Substitutions in a nanobody against an anti-sigma-factor antagonist

The target is an anti-sigma-factor antagonist from Betaproteobacteria, possibly a single domain of it.

Target sequence: MISHDVDNGIYRVKVEGEMTIYHALEHKQALLECLGHCTEMEINLSGVSEMDTTGFQLLVLAKREAEKIGRPMRLVKHSPATLEVMDLFHMAAYFGDPVVMP

Starting nanobody, numbered sequentially rather than by an antibody scheme: DVQLVESGGGLVQPGGSLRLSCAASGRTFSTYAMGWFRQAPGKAREFVVGISRKGVTALAVSLEGRFTISRDNAKNTVYLQINSLRPEDTAVYYCASLRLRGTTGPTIENHVAYWGQGTLVTVSS

Predicted structure:
């Protein structure tokens, strides 16, 4: 589930439940729609119960799109699941190509 | 205290395969994400592949998909399958338990809780 509040053009987006391959299309559409209307977007991940590789790559995609259109995007809170996955992919990037860091 | 013991290393011909095992003792294995590192002679230790507590895997982006990690929490064991072995894969391979908690430290060691003793893999040229 992705929901949001708007505060002076700032979209405060919250993700609840699983950020996995099974929800990727719906999450992508929701995030990109919010990004198209915001002046700035904050993404709260504290309600994320599970994240897989696809969920992580969705955040990378959203960050790259935000940079392309000049609208800041930040991750403002995490869950144990999101922290573990993000740290793991940070370690994997240690020896390779750049990975977009949240 | 957690002890990690690797096994399965040895001498192998190029193109061969090996499966490394890492048995954990002491504490409950399920409380850690796990990873494999390697250290070639005269080089620094490098990350190879890791696996989260829930089974999400990440391979070092500089490596090809010849390395597969898996875990069996019932046996407190993590595995590394290495296929299509090459001479440059010659190294001591280390199992490690990981602290994946949003740590921002610049070194891999900042993210490692416990190291194994290592197992040598030699790929003949």
């Amino acid at each position: 589930m992705i929901s949001h509040d708007v505060d002076n053009g700032i979209y405060r987006v919250k993700v609840e439940g699983e950020m996995t391959i099974y929800h990727a299309l719906e999450h992508k559409q929701a995030l990109l729609e919010c990004l198209g209307h915001c002046t700035e977007m904050e993404i709260n991940l504290s309600g994320v119960s599970e994240m897989d590789t696809t969920g992580f790559q969705l955040l990378v995609l959203a960050k790259r799109e935000a940079e392309k259109i000049g609208r800041p995007m930040r991750l403002v809170k995490h869950s144990p699941a999101t922290l573990e996955v993000m740290d793991l992919f940070h370690m994997a990037a240690y020896f390779g190509d750049p990975v977009v860091m949240p | 205290d957690v002890q990690l013991v690797e096994s399965g290393g040895g001498l192998v011909q190029p193109g061969g395969s090996l499966r490394l095992s890492c048995a954990a003792s002491g504490r409950t294995f399920s409380t850690y994400a796990m990873g494999w590192f390697r250290q070639a002679p005269g080089k620094a230790r490098e990350f190879v592949v890791g696996i989260s507590r829930k089974g999400v895997t990440a391979l070092a982006v500089s490596l090809e998909g010849r390395f597969t990690i898996s875990r069996d929490n019932a046996k407190n064991t993590v595995y590394l399958q290495i296929n299509s072995l090459r001479p440059e894969d010659t190294a001591v391979y280390y199992c490690a338990s990981l602290r994946l908690r949003g740590t921002t430290g610049p070194t891999i060691e900042n993210h490692v809780a416990y190291w194994g003793q290592g197992t040598l893999v030699t790929v003949s040229s």

All structures and outcomes here are computed predictions, and none has been tested by experiment.

Variant 1. What happens when the binder changes R to H at position 53 and V to R at position 56? In CDR2, R53 meets target E84 through packing, a salt bridge and a backbone hydrogen bond, while V56 rests against target V85.

Result: The variant is predicted to bind much more weakly than the starting design, which remains the parent sequence. No reliable binding position emerges. Losing a charge pair and crowding a nonpolar contact are both plausible causes.

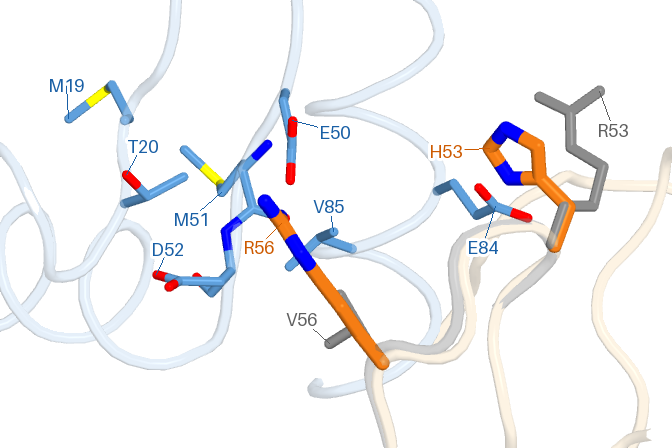
R to H at 53 and V to R at 56, overlaid on the parent pose, with old side chains gray, new ones orange and target residues, including D52, E84 and V85, blue. The close-ups each come from a single predicted structure, whose polar contacts are dashed; the description keeps to bonds found in a majority of the models.

Variant 2. What does G to V at binder position 50 do? This CDR2 glycine only grazes target L88.

Result: Much weaker binding is predicted, and the nanobody cannot be placed with confidence. Glycine has no side chain, so there may be too little room here for a branched valine.

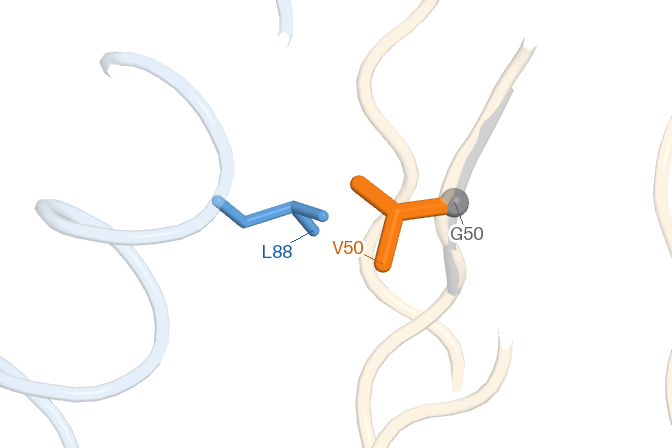
G to V at 50, overlaid on the parent pose beside target L88.

Variant 3. How does the binder fare with V to L at position 56 and P to S at position 106? V56 lies against target V85, and P106 in CDR3 brushes target Y94.

Result: This pair is predicted to bind far more weakly, with no dependable model of the complex. Leucine adds bulk and serine may loosen a loop that proline restrains, but their effects cannot be separated.

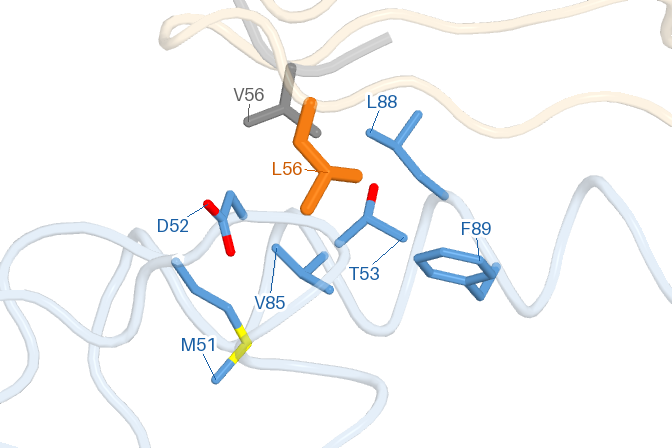
V to L at 56, near target D52, V85, L88 and F89.

Variant 4. What follows from T to N at binder position 57? This CDR2 threonine lightly touches target T53, L88 and F89.

Result: The nanobody is expected to bind much more weakly, and its placement becomes uncertain. The longer, polar amide of asparagine may be a poor fit beside the target's leucine and phenylalanine.

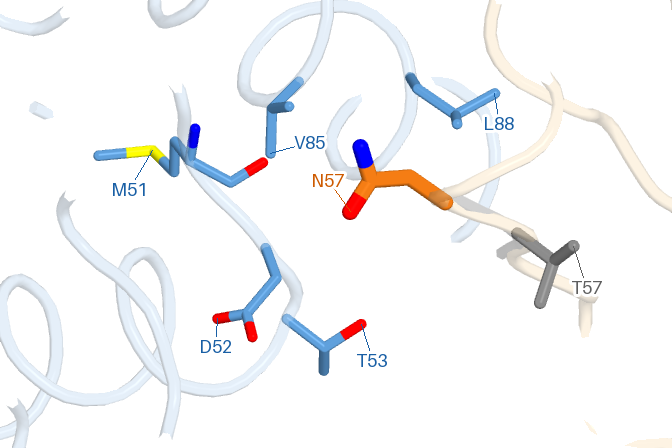
T to N at 57, overlaid on the parent pose near target T53, V85 and L88.

Variant 5. What does R to H at binder position 53 do alone? The arginine packs against target E84 and forms a salt bridge and a backbone hydrogen bond with it.

Result: It is predicted to bind more weakly than the parent sequence, without a trustworthy pose. Histidine is shorter and mostly uncharged, which probably suits the glutamate less well. The decline is smaller than in variant 1, suggesting that arginine at 56 adds a penalty there.

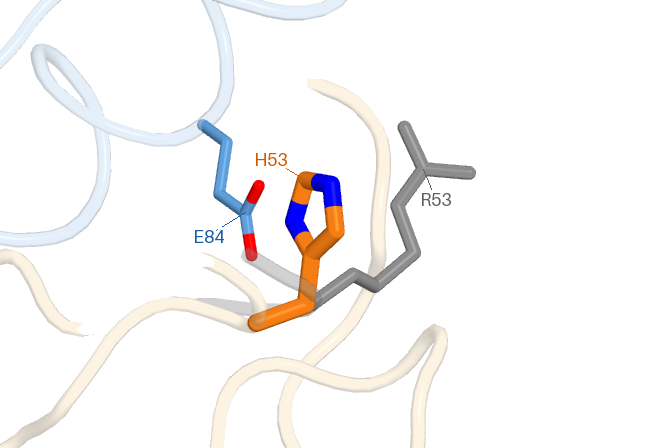
R to H at 53, beside target E84.

Variant 6. What is the effect of L to I at binder position 59? This CDR2 leucine makes only marginal contact with target A92.

Result: Predicted binding is essentially unchanged, and the parent sequence is kept. Isoleucine touches A92 just as lightly, although binder R53 stops packing against target E84. A position with so little contact can apparently take either isomer.

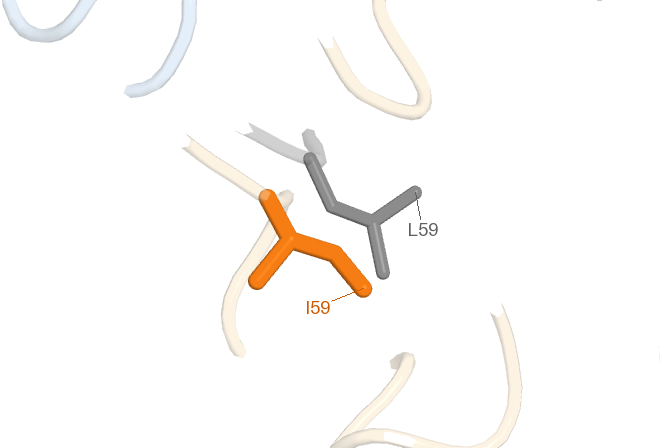
L to I at 59, with no target residue close enough to be drawn.

Variant 7. What happens with R to K at binder position 53 and T to S at position 57? R53 holds target E84 by its salt bridge, backbone hydrogen bond and packing, while T57 skims target T53, L88 and F89.

Result: The variant is predicted to bind more tightly, and both substitutions enter the parent sequence. K53 keeps the hydrogen bond and packing but lacks the salt bridge, which therefore seems dispensable. S57 retains the same light contacts. In the binder framework, A60 now packs against target G96, and S62 forms hydrogen bonds with the backbone of G96. The nanobody may settle a little differently, though neither substitution can be credited alone.

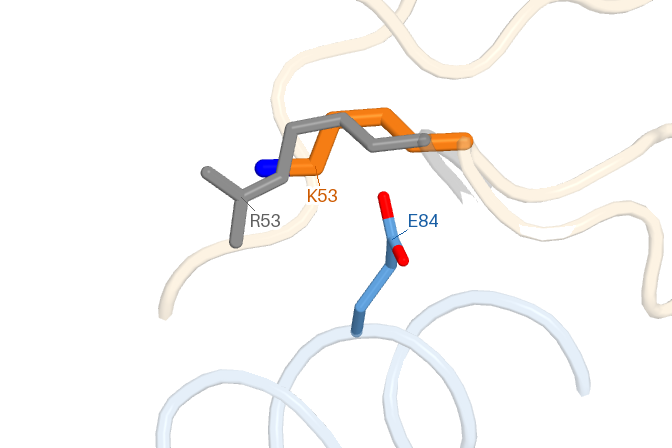
R to K at 53, beside target E84.

Variant 8. How does the binder respond to I to Y at position 51 and A to I at position 58? In CDR2, I51 just reaches target L88, and A58 sits against target L88 and F89.

Result: Binding is predicted to be much weaker than for the new parent sequence, and no convincing complex forms. Both residues grow, so crowding is a reasonable guess, either within the nanobody or against the target.

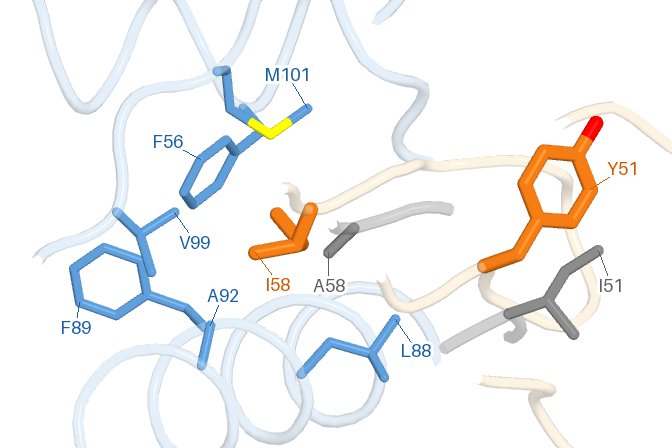
I to Y at 51 and A to I at 58, near target F56, L88, F89 and A92.

Variant 9. What if I to Y at binder position 51 is paired with L to F at position 98? I51 grazes target L88, while L98 in CDR3 presses against target M91.

Result: The prediction is for far weaker binding, with no reliable placement. Either aromatic ring could be too bulky. Tyrosine at 51 is shared with variant 8, which makes it a suspect without isolating it.

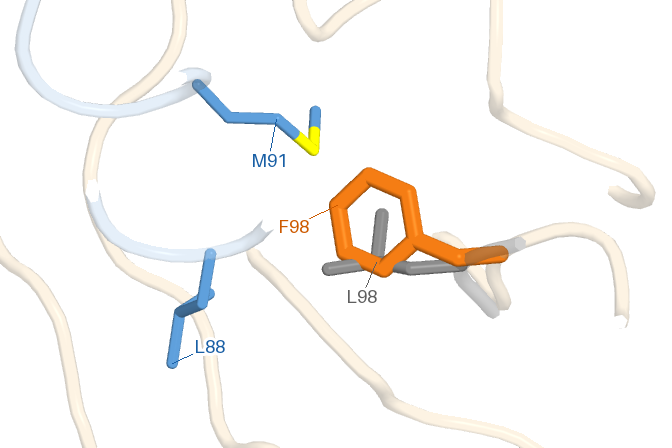
L to F at 98, overlaid on the parent pose near target L88 and M91.

Variant 10. What comes of G to D at binder position 50 and L to R at position 100? G50 lightly touches target L88, and L100 in CDR3 nestles among target E84, D87 and L88.

Result: This variant is modelled as binding much more weakly, and its pose is uncertain. Arginine might seem a natural partner for the two acidic residues, but both substitutions bring extra size and charge near nonpolar L88, and either could be costly.

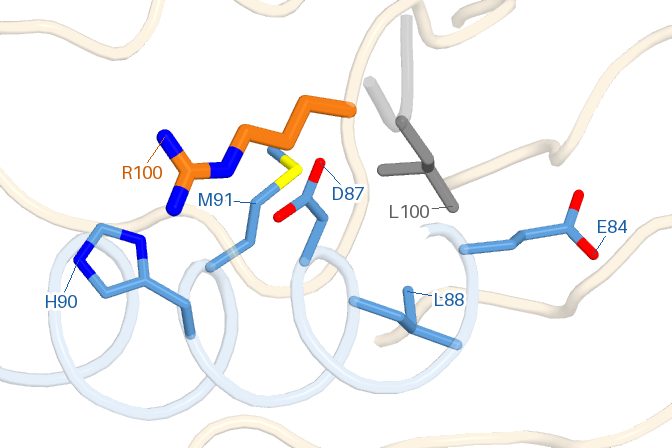
L to R at 100, overlaid on the parent pose near target E84, D87, L88 and M91.

Variant 11. What does I to F at binder position 108 do? This CDR3 isoleucine rests on target F95.

Result: The nanobody is predicted to bind far more weakly. F108 still packs against F95, but binder F37 loses contact with target M91, and the backbone hydrogen bonds from binder F47 to target F95 and from binder S62 to target G96 disappear. The different side-chain shape may keep the local contact at the cost of displacing the framework.

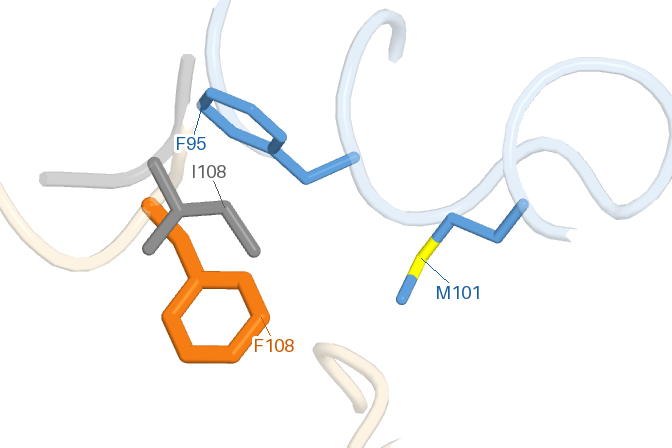
I to F at 108, near target F95 and M101.

Variant 12. How do L to E at binder position 98 and L to V at position 100 play out? L98 contacts target M91, and L100 contacts target E84, D87 and L88.

Result: Much weaker binding is expected, with no well-defined complex. Glutamate would put a charge against methionine, and valine may fill the leucine's space poorly. Either or both could be responsible.

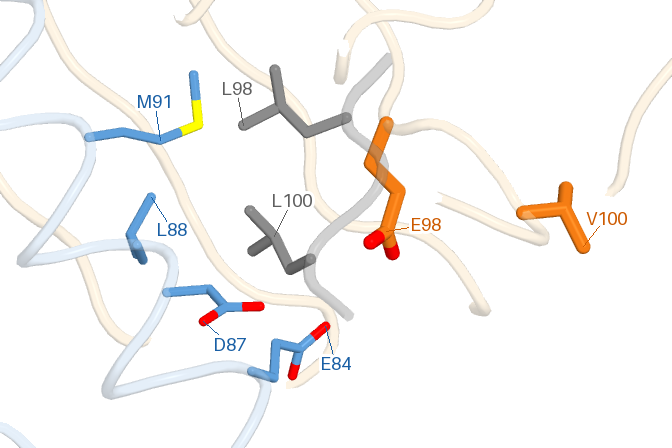
L to E at 98 and L to V at 100, overlaid on the parent pose near target E84, D87, L88 and M91.

Variant 13. What is the effect of T to K at binder position 107? This CDR3 threonine has only a glancing contact with target F95.

Result: Tighter binding is predicted, so K107 joins K53 and S57 in the parent sequence. The lysine itself still hardly meets F95, but neighboring binder P106 now packs against target Y94. The benefit may be indirect, through a small adjustment of the loop.

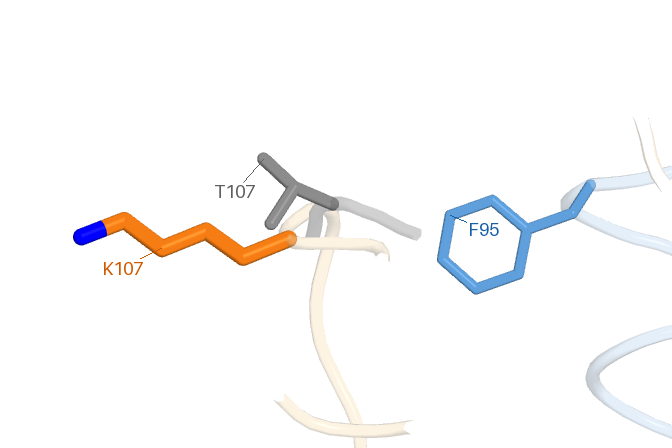
T to K at 107, beside target F95.

Variant 14. What happens with K to L at binder position 54 and L to D at position 100? K54 in CDR2 has no consistent target contact, whereas L100 lies against target E84, D87 and L88.

Result: Compared with the updated parent sequence, it is predicted to bind much more weakly and cannot be positioned reliably. Aspartate would give up nonpolar packing and could repel E84 and D87, although a contribution from position 54 cannot be excluded.

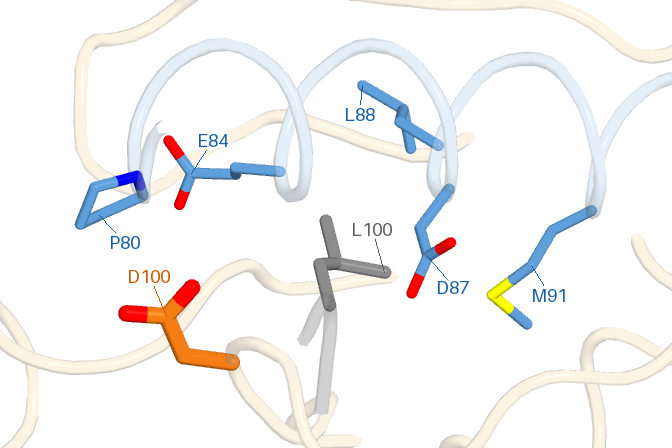
L to D at 100, overlaid on the parent pose near target E84, D87 and L88.

Variant 15. What follows from R to H at binder position 101? This CDR3 arginine makes a backbone hydrogen bond to target D87.

Result: The variant is expected to bind more weakly. H101 loses the hydrogen bond and merely brushes D87. Even a backbone contact can depend on the side chain, perhaps here through loop shape or arginine's positive charge near the aspartate.

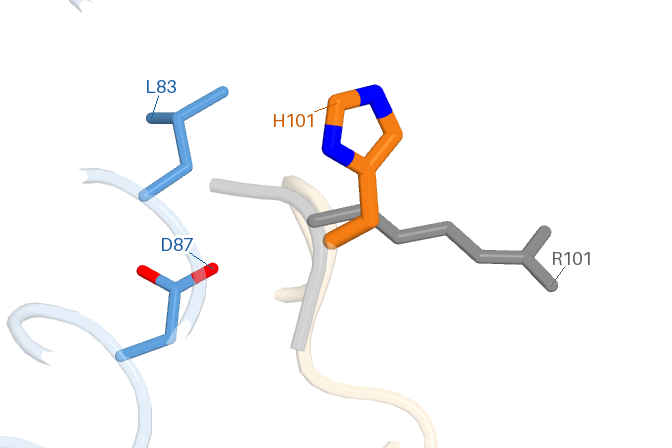
R to H at 101, near target L83 and D87.

Variant 16. How does the binder fare with T to V at position 103 and I to L at position 108? In CDR3, T103 forms a backbone hydrogen bond to target D87, and I108 leans on target F95.

Result: Predicted binding is far weaker. V103 loses the hydrogen bond, while L108 still contacts F95. Binder V56 gains packing with target V85, but binder A60 no longer packs against target G96, and the backbone bonds from binder F47 and S62 to target F95 and G96 are lost. The resemblance to variant 11 hints that shape at 108 matters, though position 103 may share the blame.

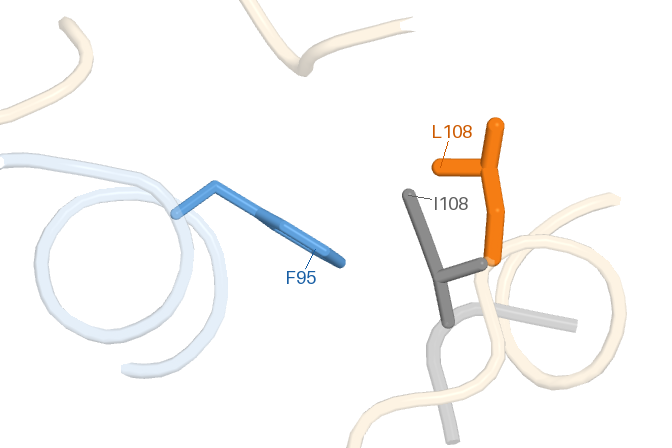
I to L at 108, beside target F95.

Variant 17. What does L to I at binder position 100 do? The leucine packs among target E84, D87 and L88.

Result: It is predicted to bind more weakly. I100 keeps E84 and D87 but trades L88 for target L83, and binder A33 gains contact with E84. Binder T103 loses its hydrogen bond to D87, while binder F37 and P106 stop packing against target M91 and Y94, respectively. Branching closer to the backbone probably shifts CDR3 along the target helix.

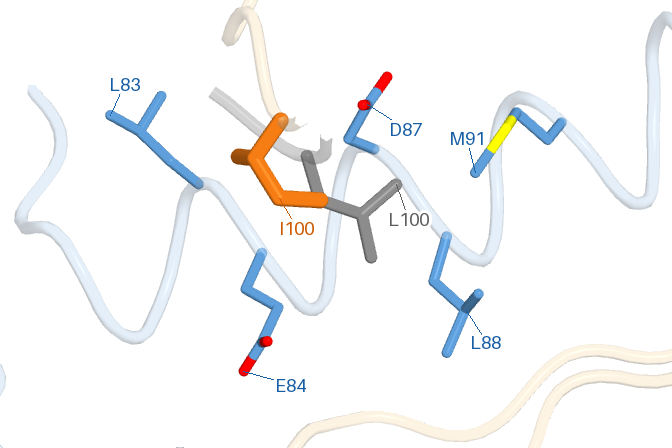
L to I at 100, near target L83, E84, D87, L88 and M91.

Variant 18. What comes of S to L at binder position 52? This CDR2 serine sits against target E84.

Result: The nanobody is predicted to bind much more weakly. L52 reaches target V85 and L88 as well as E84, and binder L100 gains contact with target M91. However, binder K53 loses both its hydrogen bond and its packing with E84, and binder S62 loses its backbone-to-backbone bond with target G96. The larger side chain seems to add contacts by displacing more useful ones.

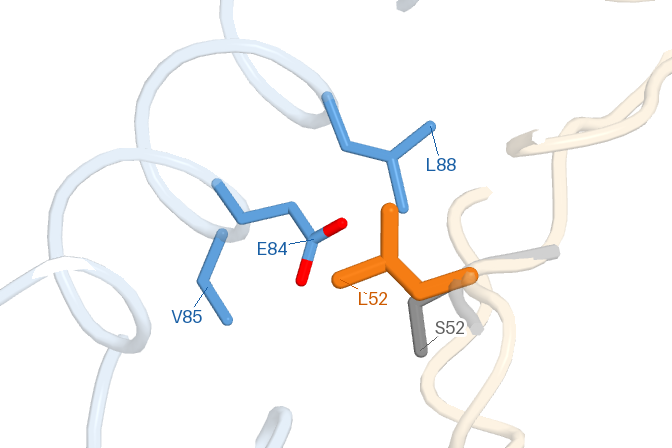
S to L at 52, near target E84, V85 and L88.

The best design carries R to K at position 53, T to S at position 57 and T to K at position 107. It is predicted to bind much more tightly than the starting nanobody, with moderate confidence in the modelled interface.

Final sequence: DVQLVESGGGLVQPGGSLRLSCAASGRTFSTYAMGWFRQAPGKAREFVVGISKKGVSALAVSLEGRFTISRDNAKNTVYLQINSLRPEDTAVYYCASLRLRGTTGPKIENHVAYWGQGTLVTVSS

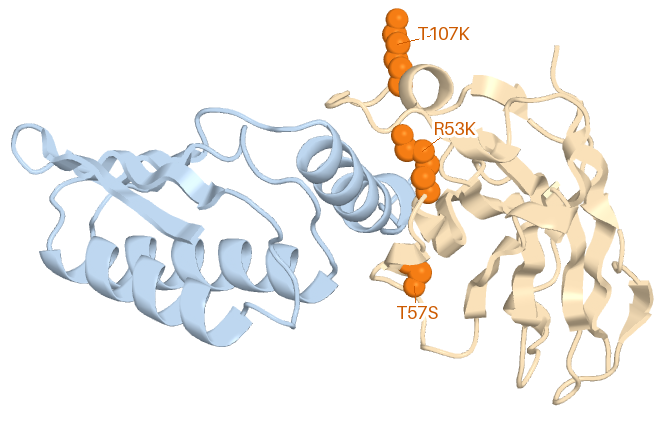
The whole final complex, with the target pale blue, the binder pale orange and the side chains that differ from the start as orange spheres.

The predictions favor a binder that covers the target's helical surface from E84 to G96 with closely fitted side chains. Binder F37, F47, L98 and H111 gather around target M91, A58 meets target L88 and F89, and P106 meets target Y94. Shape appears to matter as much as nonpolar character: leucine is preferred to isoleucine at 100, against target E84, D87 and L88, and isoleucine to phenylalanine at 108, against target F95.

Backbone hydrogen bonds complete the modelled interface, linking binder K53 to target E84, binder residues 101 to 103 to target D87, and framework F47, V61 and S62 to target F95, A92 and G96. The predictions favor long, positively charged side chains at binder positions 53, 101 and 107, and small ones at 50, 52 and 57. They disfavor histidine at 53 or 101 and added bulk at those small positions. Paired substitutions also caution, less directly, against charge at 98 or 100. Extra packing is best avoided when it costs the backbone hydrogen bonds.